# Mutating a nanobody against a ComF family protein

The target was a ComF family protein from Brucellaceae.

Target sequence: MGELLLSHETVVRQGSWARFLDYAGAGLKALPDRIFPALCEGCDSPVSQNGTLCGTCWSSVRFLEAPLCPVMGTPFTHDFGAHFLSAEAIANPPSFRRLRSVACHDGSARHAGISLKYYDRLDLAPWMARWMQRAGQELLEDCDVIIPVPLHRKRLWKRRYNQAAELARVLAKLSGKTYDPSALQRIKDTRQQAELSQSERLRNVAGAFRVPEAGRSNVQGRSVLLIDDVYTTGATVKAASRAVLKAGAGSVDVLTFGRVLPEGMR

Starting nanobody, numbered sequentially along the chain: QVQLVESGGGLVQPGGSLRLSCVASGFESDVLSLNWFRQAPGKEREFVAGVNVLLDITYYADSVKGRFTVSRDDAKNTVYLQMNSLKPEDTGVYYCKRNPRLRSKPLWGQGTQVTVSS

Computed backbone of the complex, before any changes:
Amino acid sequence: MGELLLSHETVVRQGSWARFLDYAGAGLKALPDRIFPALCEGCDSPVSQNGTLCGTCWSSVRFLEAPLCPVMGTPFTHDFGAHFLSAEAIANPPSFRRLRSVACHDGSARHAGISLKYYDRLDLAPWMARWMQRAGQELLEDCDVIIPVPLHRKRLWKRRYNQAAELARVLAKLSGKTYDPSALQRIKDTRQQAELSQSERLRNVAGAFRVPEAGRSNVQGRSVLLIDDVYTTGATVKAASRAVLKAGAGSVDVLTFGRVLPEGMR
Amino acid sequence: QVQLVESGGGLVQPGGSLRLSCVASGFESDVLSLNWFRQAPGKEREFVAGVNVLLDITYYADSVKGRFTVSRDDAKNTVYLQMNSLKPEDTGVYYCKRNPRLRSKPLWGQGTQVTVSS
């Protein structure tokens, strides 16, 4: 097979070894995949099916369940009633109405989020979305339209897709709600960003969203559900929420898979 | 229980004006937005105008910009829709919608009829 050797040199420059494996790998992939067990998404231990966690990784997930702050979705140690707010929600009310998240962004939940975000594990999206459907059941029932938070420009250079958009697409399919992946867009002003401090750049990047004029009627007076993969400080989600509200949305709820809790919170 | 009651509708000639009111009876402490919708016979309910309480801004459908004005009186727990230069296509039942933070579902009024004809 002299052509394979010549193709090897040309293919190495284009990553064609992976493409060669794809041609031959249909047979190889079929045989090894049929023999090898499915692996846990958190630790790679064997499991009964792909897209799940082993018992040990399941026990390490810190799910965010009631009782929760009705606004911030942070856990309470006691049930003080449906309208009791966390200190954070009272002191610094967010632009969005409600935030819900599946789990704390640590351990197995963090690993799954990293795998989706950085390793193109699109097979994780249906699994993560089903958990998000459960955690955000009220938000999904109440919304008129599901909108993903657009990617930052720097992350687009490393990936071919928006993880939040994939989760939002699956959630819209599961719930039967309207999906609008282009309703919210990130705008860019590179001159303005270059003149700002790091703190100002983070706020400016988080504040650089808009609803294009052609799409404003799709959000005006409607209950919007924003989808993102992780809520950390909330800068991005709060900026996205403000942009949608300024366009005329009636309300904005937020649903994420992962959540970084404030220090000292259990 | 909070209820919304719209009033101020009626029959008016083209070019005329009406002022709609939406009064919230009962008590609720946290309102995110107040919106007006309308529905013509045989058509879907459509957005008209609204106010976002958090951002303190008003917004309008393109079909009513420059003709309609949303305002509110927080002391009376009331939102208004001033409708000027009315056209026959403005005919329909006008609904008030209130989006509270702490409730899971928005509240709708029962509607008030606006008819614009000669």

Every structure and every verdict on binding here came from computation rather than measurement.

## Round 1: Y59W

Y59, in the binder's CDR2, rested against target G248. Versus the starting design, Y59W was predicted to bind worse. Tryptophan reached target K246 and A247 as well as G248, but binder Y60 lost its backbone hydrogen bond to Q220, and binder L102 left H83. The larger ring may have nudged the nanobody out of position.

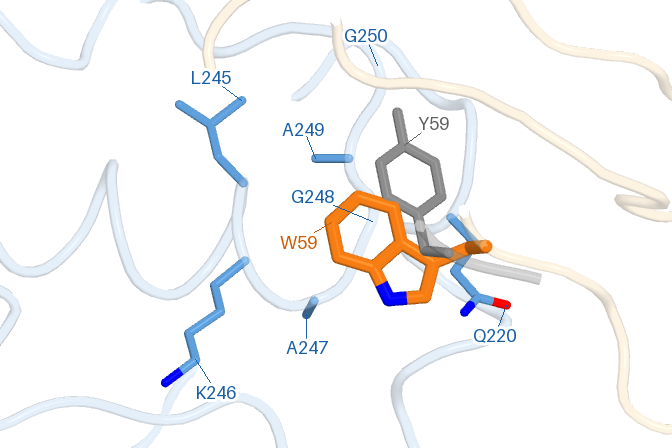
Y59W (old side chain gray, new orange) with target Q220 and L245 through G250 in blue. These views use one predicted model apiece and draw its polar contacts as dashes; the text goes by what most predictions agree on, which may be fewer bonds.

## Round 2: N52I/R103E

Binder N52, in CDR2, grazed target L245, while R103, in CDR3, hydrogen-bonded through its backbone to target R97. Relative to the current lead, still the starting design, N52I/R103E made a far poorer predicted binder. I52 packed against L245 and K246 and E103 kept the backbone bond, but binder L55 lost L245 and Y60 lost Q220. Either crowding at 52 or charge reversal at 103 could have been responsible.

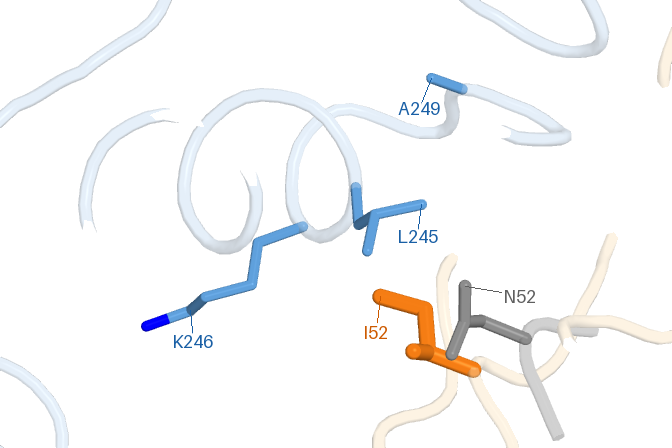
N52I with target L245, K246 and A249.

## Round 3: L32Q/N52F

Binder L32, in CDR1, leaned on target R97, and N52 brushed L245. The L32Q/N52F variant was predicted to leave the nanobody much less able to bind. It docked differently, with Q32 hydrogen-bonding to target F63 and E65, and F52 against W58 and F63. The relocation suggested that the pair suited the original site poorly.

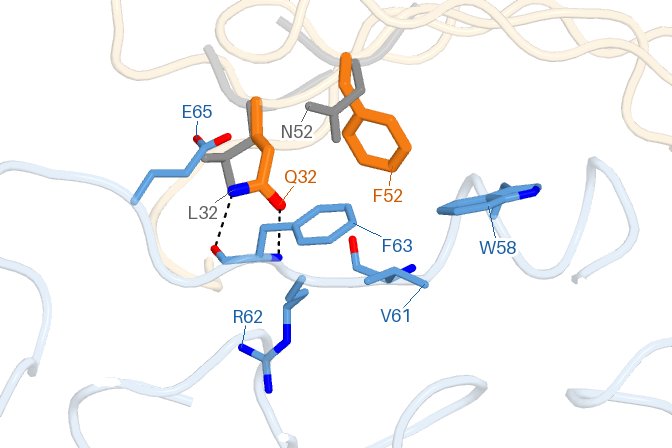
L32Q/N52F in superimposed models, with target W58, R62, F63 and E65.

## Round 4: N52L/L102N

Binder N52 lay at the edge of target L245, and L102, in CDR3, packed against H83. Versus the current lead, N52L/L102N was expected to bind far worse. No reliable binding arrangement emerged, leaving no contacts to show which mutation was to blame.

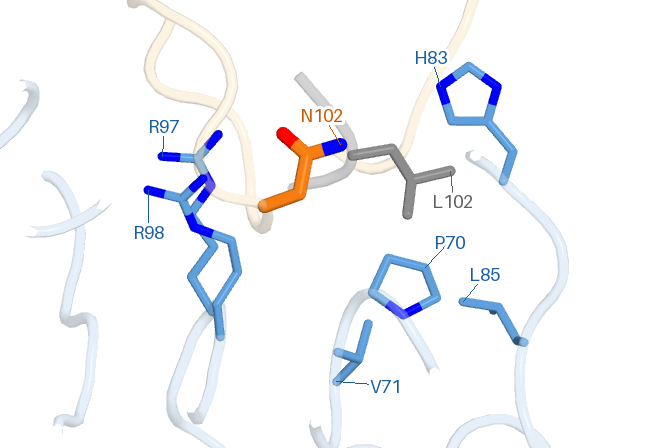
L102N overlaid on the lead's pose, with target P70, V71, H83 and L85.

## Round 5: N99H

Binder N99, in CDR3, sat against target G250. Relative to the current lead, N99H made a better predicted binder and became the new lead.

Histidine kept G250, packed against target S223 and S251, and hydrogen-bonded to S223. Binder K97 gained a salt bridge with D144 and N35 met G221, although Y60 and R101 lost hydrogen bonds. The imidazole ring probably suited these small residues because it offered both a flat packing face and nitrogens to pair with a serine hydroxyl.

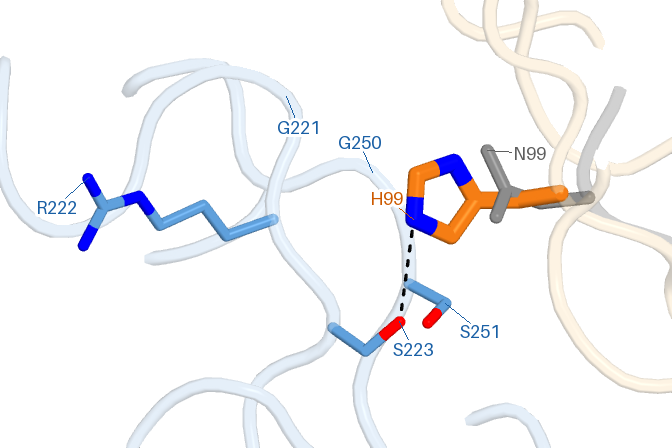
N99H with target G221, S223, G250 and S251.

## Round 6: Y59Q/R103L

In the N99H lead, binder Y59 touched target G248, while R103 only skimmed A82, R97 and R98. The Y59Q/R103L variant was predicted to be about as able to bind, and the lead stayed. Q59 hydrogen-bonded to the K246 backbone and packed against A247 and G248. L103 settled on A82, while binder L32 lost target R97. Apparently neither the aromatic ring nor the positive charge was essential.

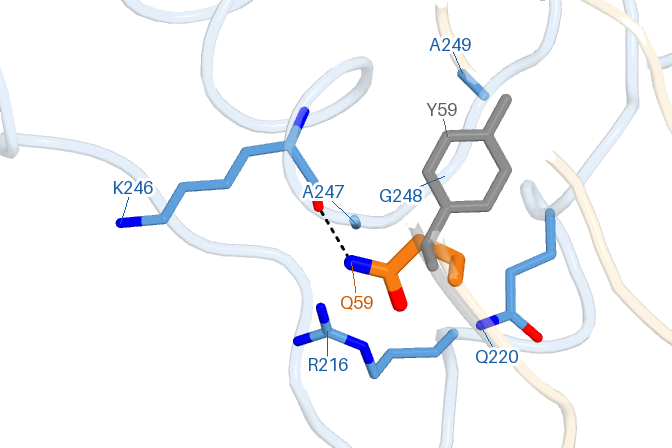
Y59Q with target K246, A247 and G248.

## Round 7: R103K

Binder R103 had only glancing contact with target A82, R97 and R98. Versus the current lead, R103K was computed to bind about equally well and was not kept. Lysine made a backbone hydrogen bond to target R97, while binder H99 stopped packing against S223. Such a bond needs no particular side chain, which may explain the tolerance.

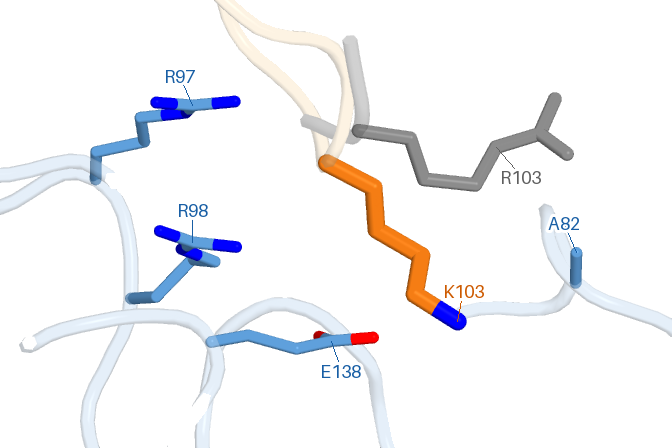
R103K with target A82, R97, R98 and E138.

## Round 8: S33D/N52M

Binder S33, in CDR1, packed against target G250 and hydrogen-bonded to its backbone, while N52 grazed L245 and A249. Relative to the current lead, S33D/N52M made a much poorer predicted binder. The nanobody moved, placing M52 against target W58, F63 and W131. D33 formed a salt bridge with R134 but lay near the like-charged E65. Added charge at 33 or bulk at 52 may have disfavored the original site.

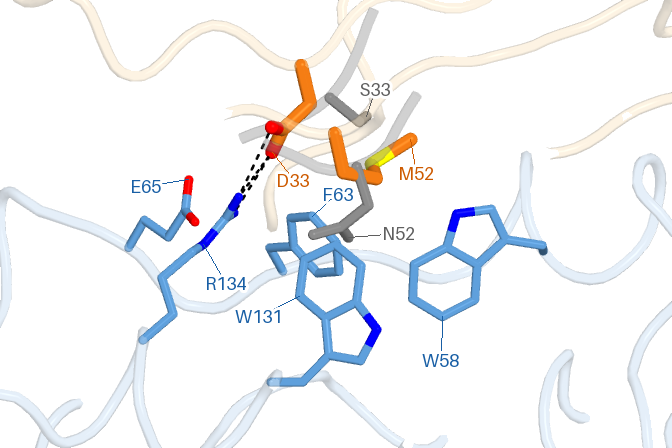
S33D/N52M in superimposed models, with target W58, F63, E65, W131 and R134.

## Round 9: L55G

Binder L55, in CDR2, lay against target L245. The L55G variant was expected to leave the nanobody about as able to bind, so the lead was unchanged. Glycine made no lasting contact, and binder N35 slipped off G221. The leucine pairing probably contributed little.

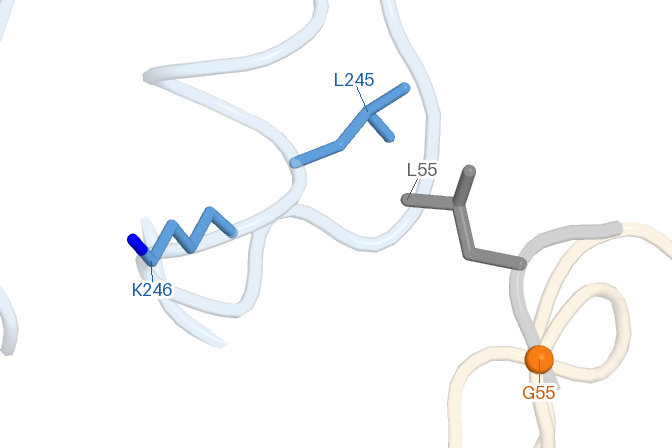
L55G with target L245 and K246.

## Round 10: S33P

Binder S33 held target G250 through packing and a hydrogen bond. Versus the current lead, S33P was predicted to bind far worse, and the complex could not be modelled with confidence. Proline has neither a hydroxyl nor a backbone NH to donate, and it constrains the chain, so it plausibly disrupted the fit at G250.

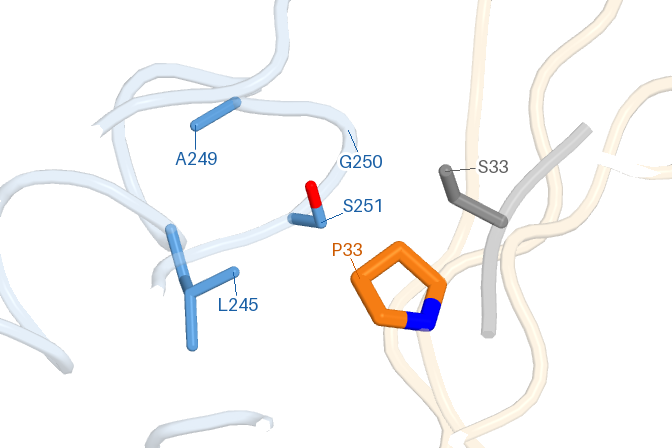
S33P with target L245, A249, G250 and S251.

## Round 11: S33G/I57A

Binder S33 bonded to target G250, and I57, in CDR2, rested on K246. Relative to the current lead, S33G/I57A made a far poorer predicted binder, with no dependable pose. Losing the serine hydroxyl would fit the other results at 33, but the shortened side chain at 57 could also have mattered.

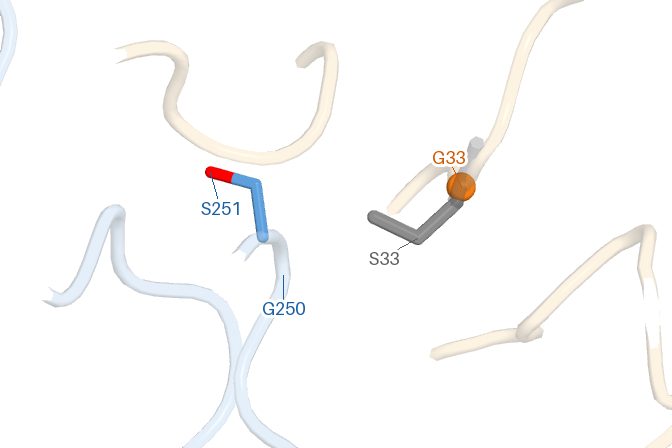
S33G overlaid on the lead's pose, with target G250 and S251.

## Round 12: N35D/L55E

Binder N35, in CDR1, touched target G221, and L55 touched L245. The N35D/L55E variant was predicted to be roughly as able to bind and was set aside. E55 formed a salt bridge with target R242, and binder R101 regained hydrogen bonds to the P94 and F96 backbone. However, D35 hardly reached G221, binder K97 lost D144, and H99 lost S223. Gains and losses seemed to cancel.

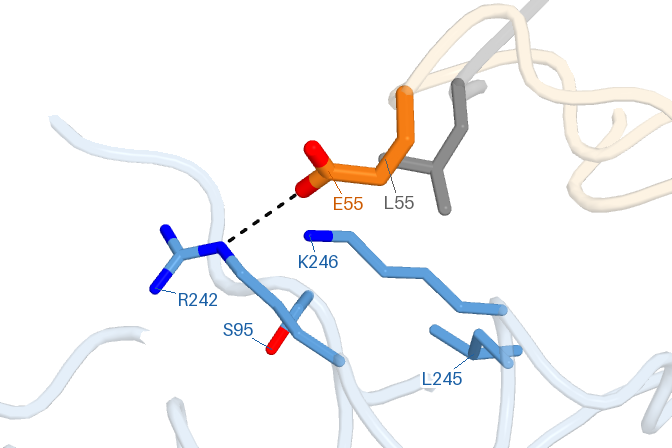
L55E with target S95, R242, L245 and K246.

## Round 13: L32S

Binder L32 packed against target R97 and S251. Versus the current lead, L32S was computed to bind worse. Serine hydrogen-bonded to the G250 backbone but gave up both packing contacts, suggesting that leucine's nonpolar bulk was worth more here than another polar bond.

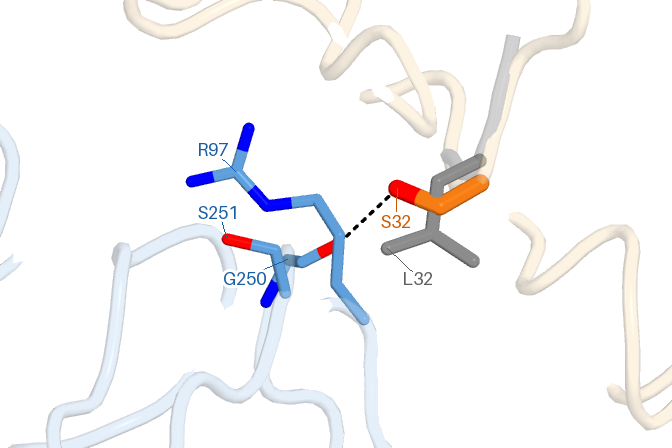
L32S with target R97, G250 and S251.

## Round 14: L54I/K97R

Binder L54, in CDR2, had no persistent target contact, while K97, in CDR3, formed a salt bridge with D144 and hydrogen-bonded to the G221 backbone. Relative to the current lead, L54I/K97R made a better predicted binder and was carried forward alongside N99H.

I54 also stayed off the target, and the binder's new R97 kept the D144 bridge. Elsewhere, binder F37 gained packing against R222, L102 against P70, and R103 against H83. Arginine's longer reach and broad charged group may have seated CDR3 better, but neither mutation was tested alone.

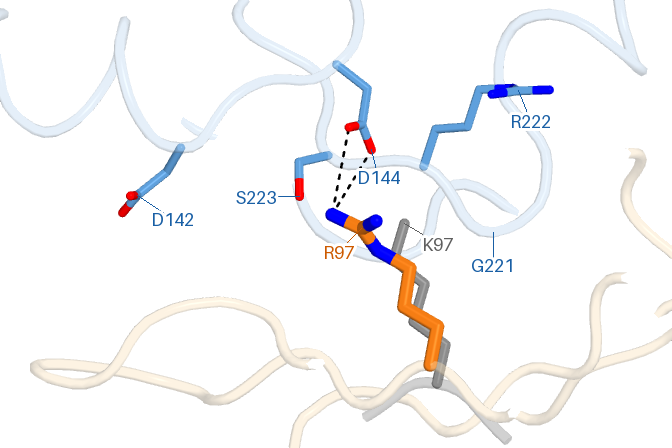
K97R with target D142, D144, G221, R222 and S223.

## Round 15: D30G/L102F

Binder D30, in CDR1, made no steady contact, while L102 packed against target P70 and V71 and bonded through its backbone to target R97. The D30G/L102F variant was expected to leave the nanobody about as able to bind and was not adopted. G30 remained off the target, and F102 shifted onto L85. Binder R97 gained a hydrogen bond to G221, but K105 lost salt bridges with E141 and D142, apparently an even trade.

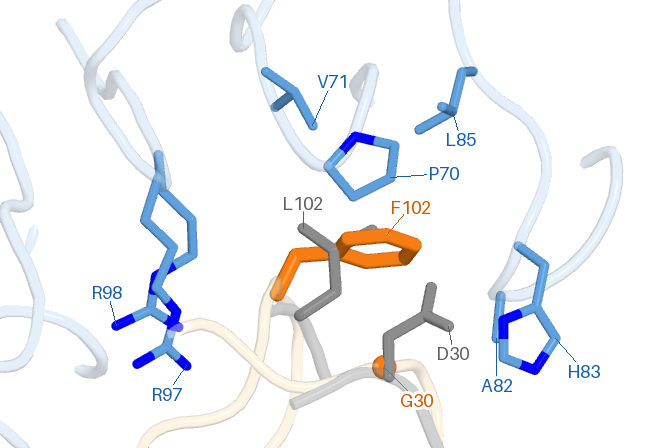
D30G/L102F with target P70, V71, L85 and R97.

## The resulting design

The best design overall was L54I/K97R/N99H, which had a confidently modelled interface and was predicted to bind better than the starting nanobody.

Final sequence: QVQLVESGGGLVQPGGSLRLSCVASGFESDVLSLNWFRQAPGKEREFVAGVNVILDITYYADSVKGRFTVSRDDAKNTVYLQMNSLKPEDTGVYYCRRHPRLRSKPLWGQGTQVTVSS

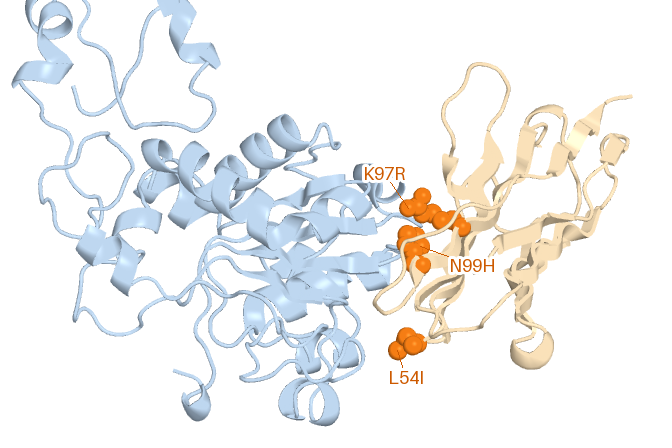
The final complex, with the target pale blue, the binder pale orange and the mutated side chains as orange spheres.

## What this target wants

The predictions favored a binder centered on the target's G221 to S223 and G250 to S251 segments. Histidine at binder position 99 spanned both and was the only improvement traced to a single mutation. Around it, the preferred residues were a small hydrogen-bonding serine at 33, a nonpolar leucine at 32, and a positive side chain at 97 facing target D144, possibly best as arginine.

In the final model, the CDR3 backbone gripped target R97, and binder K105 paired with E141 and D142. Framework residues F37 and F47 covered the loop around target G221. Binder positions 55 and 103 tolerated several side chains, while 59 accepted glutamine and 102 phenylalanine, each within a double mutant.

The predictions argued against tryptophan at 59, shrinking L32 to serine, and replacing S33, especially with proline. Every variant with a larger hydrophobic residue at 52 also fared far worse, so asparagine was the safer choice there, although each of those variants carried a second mutation.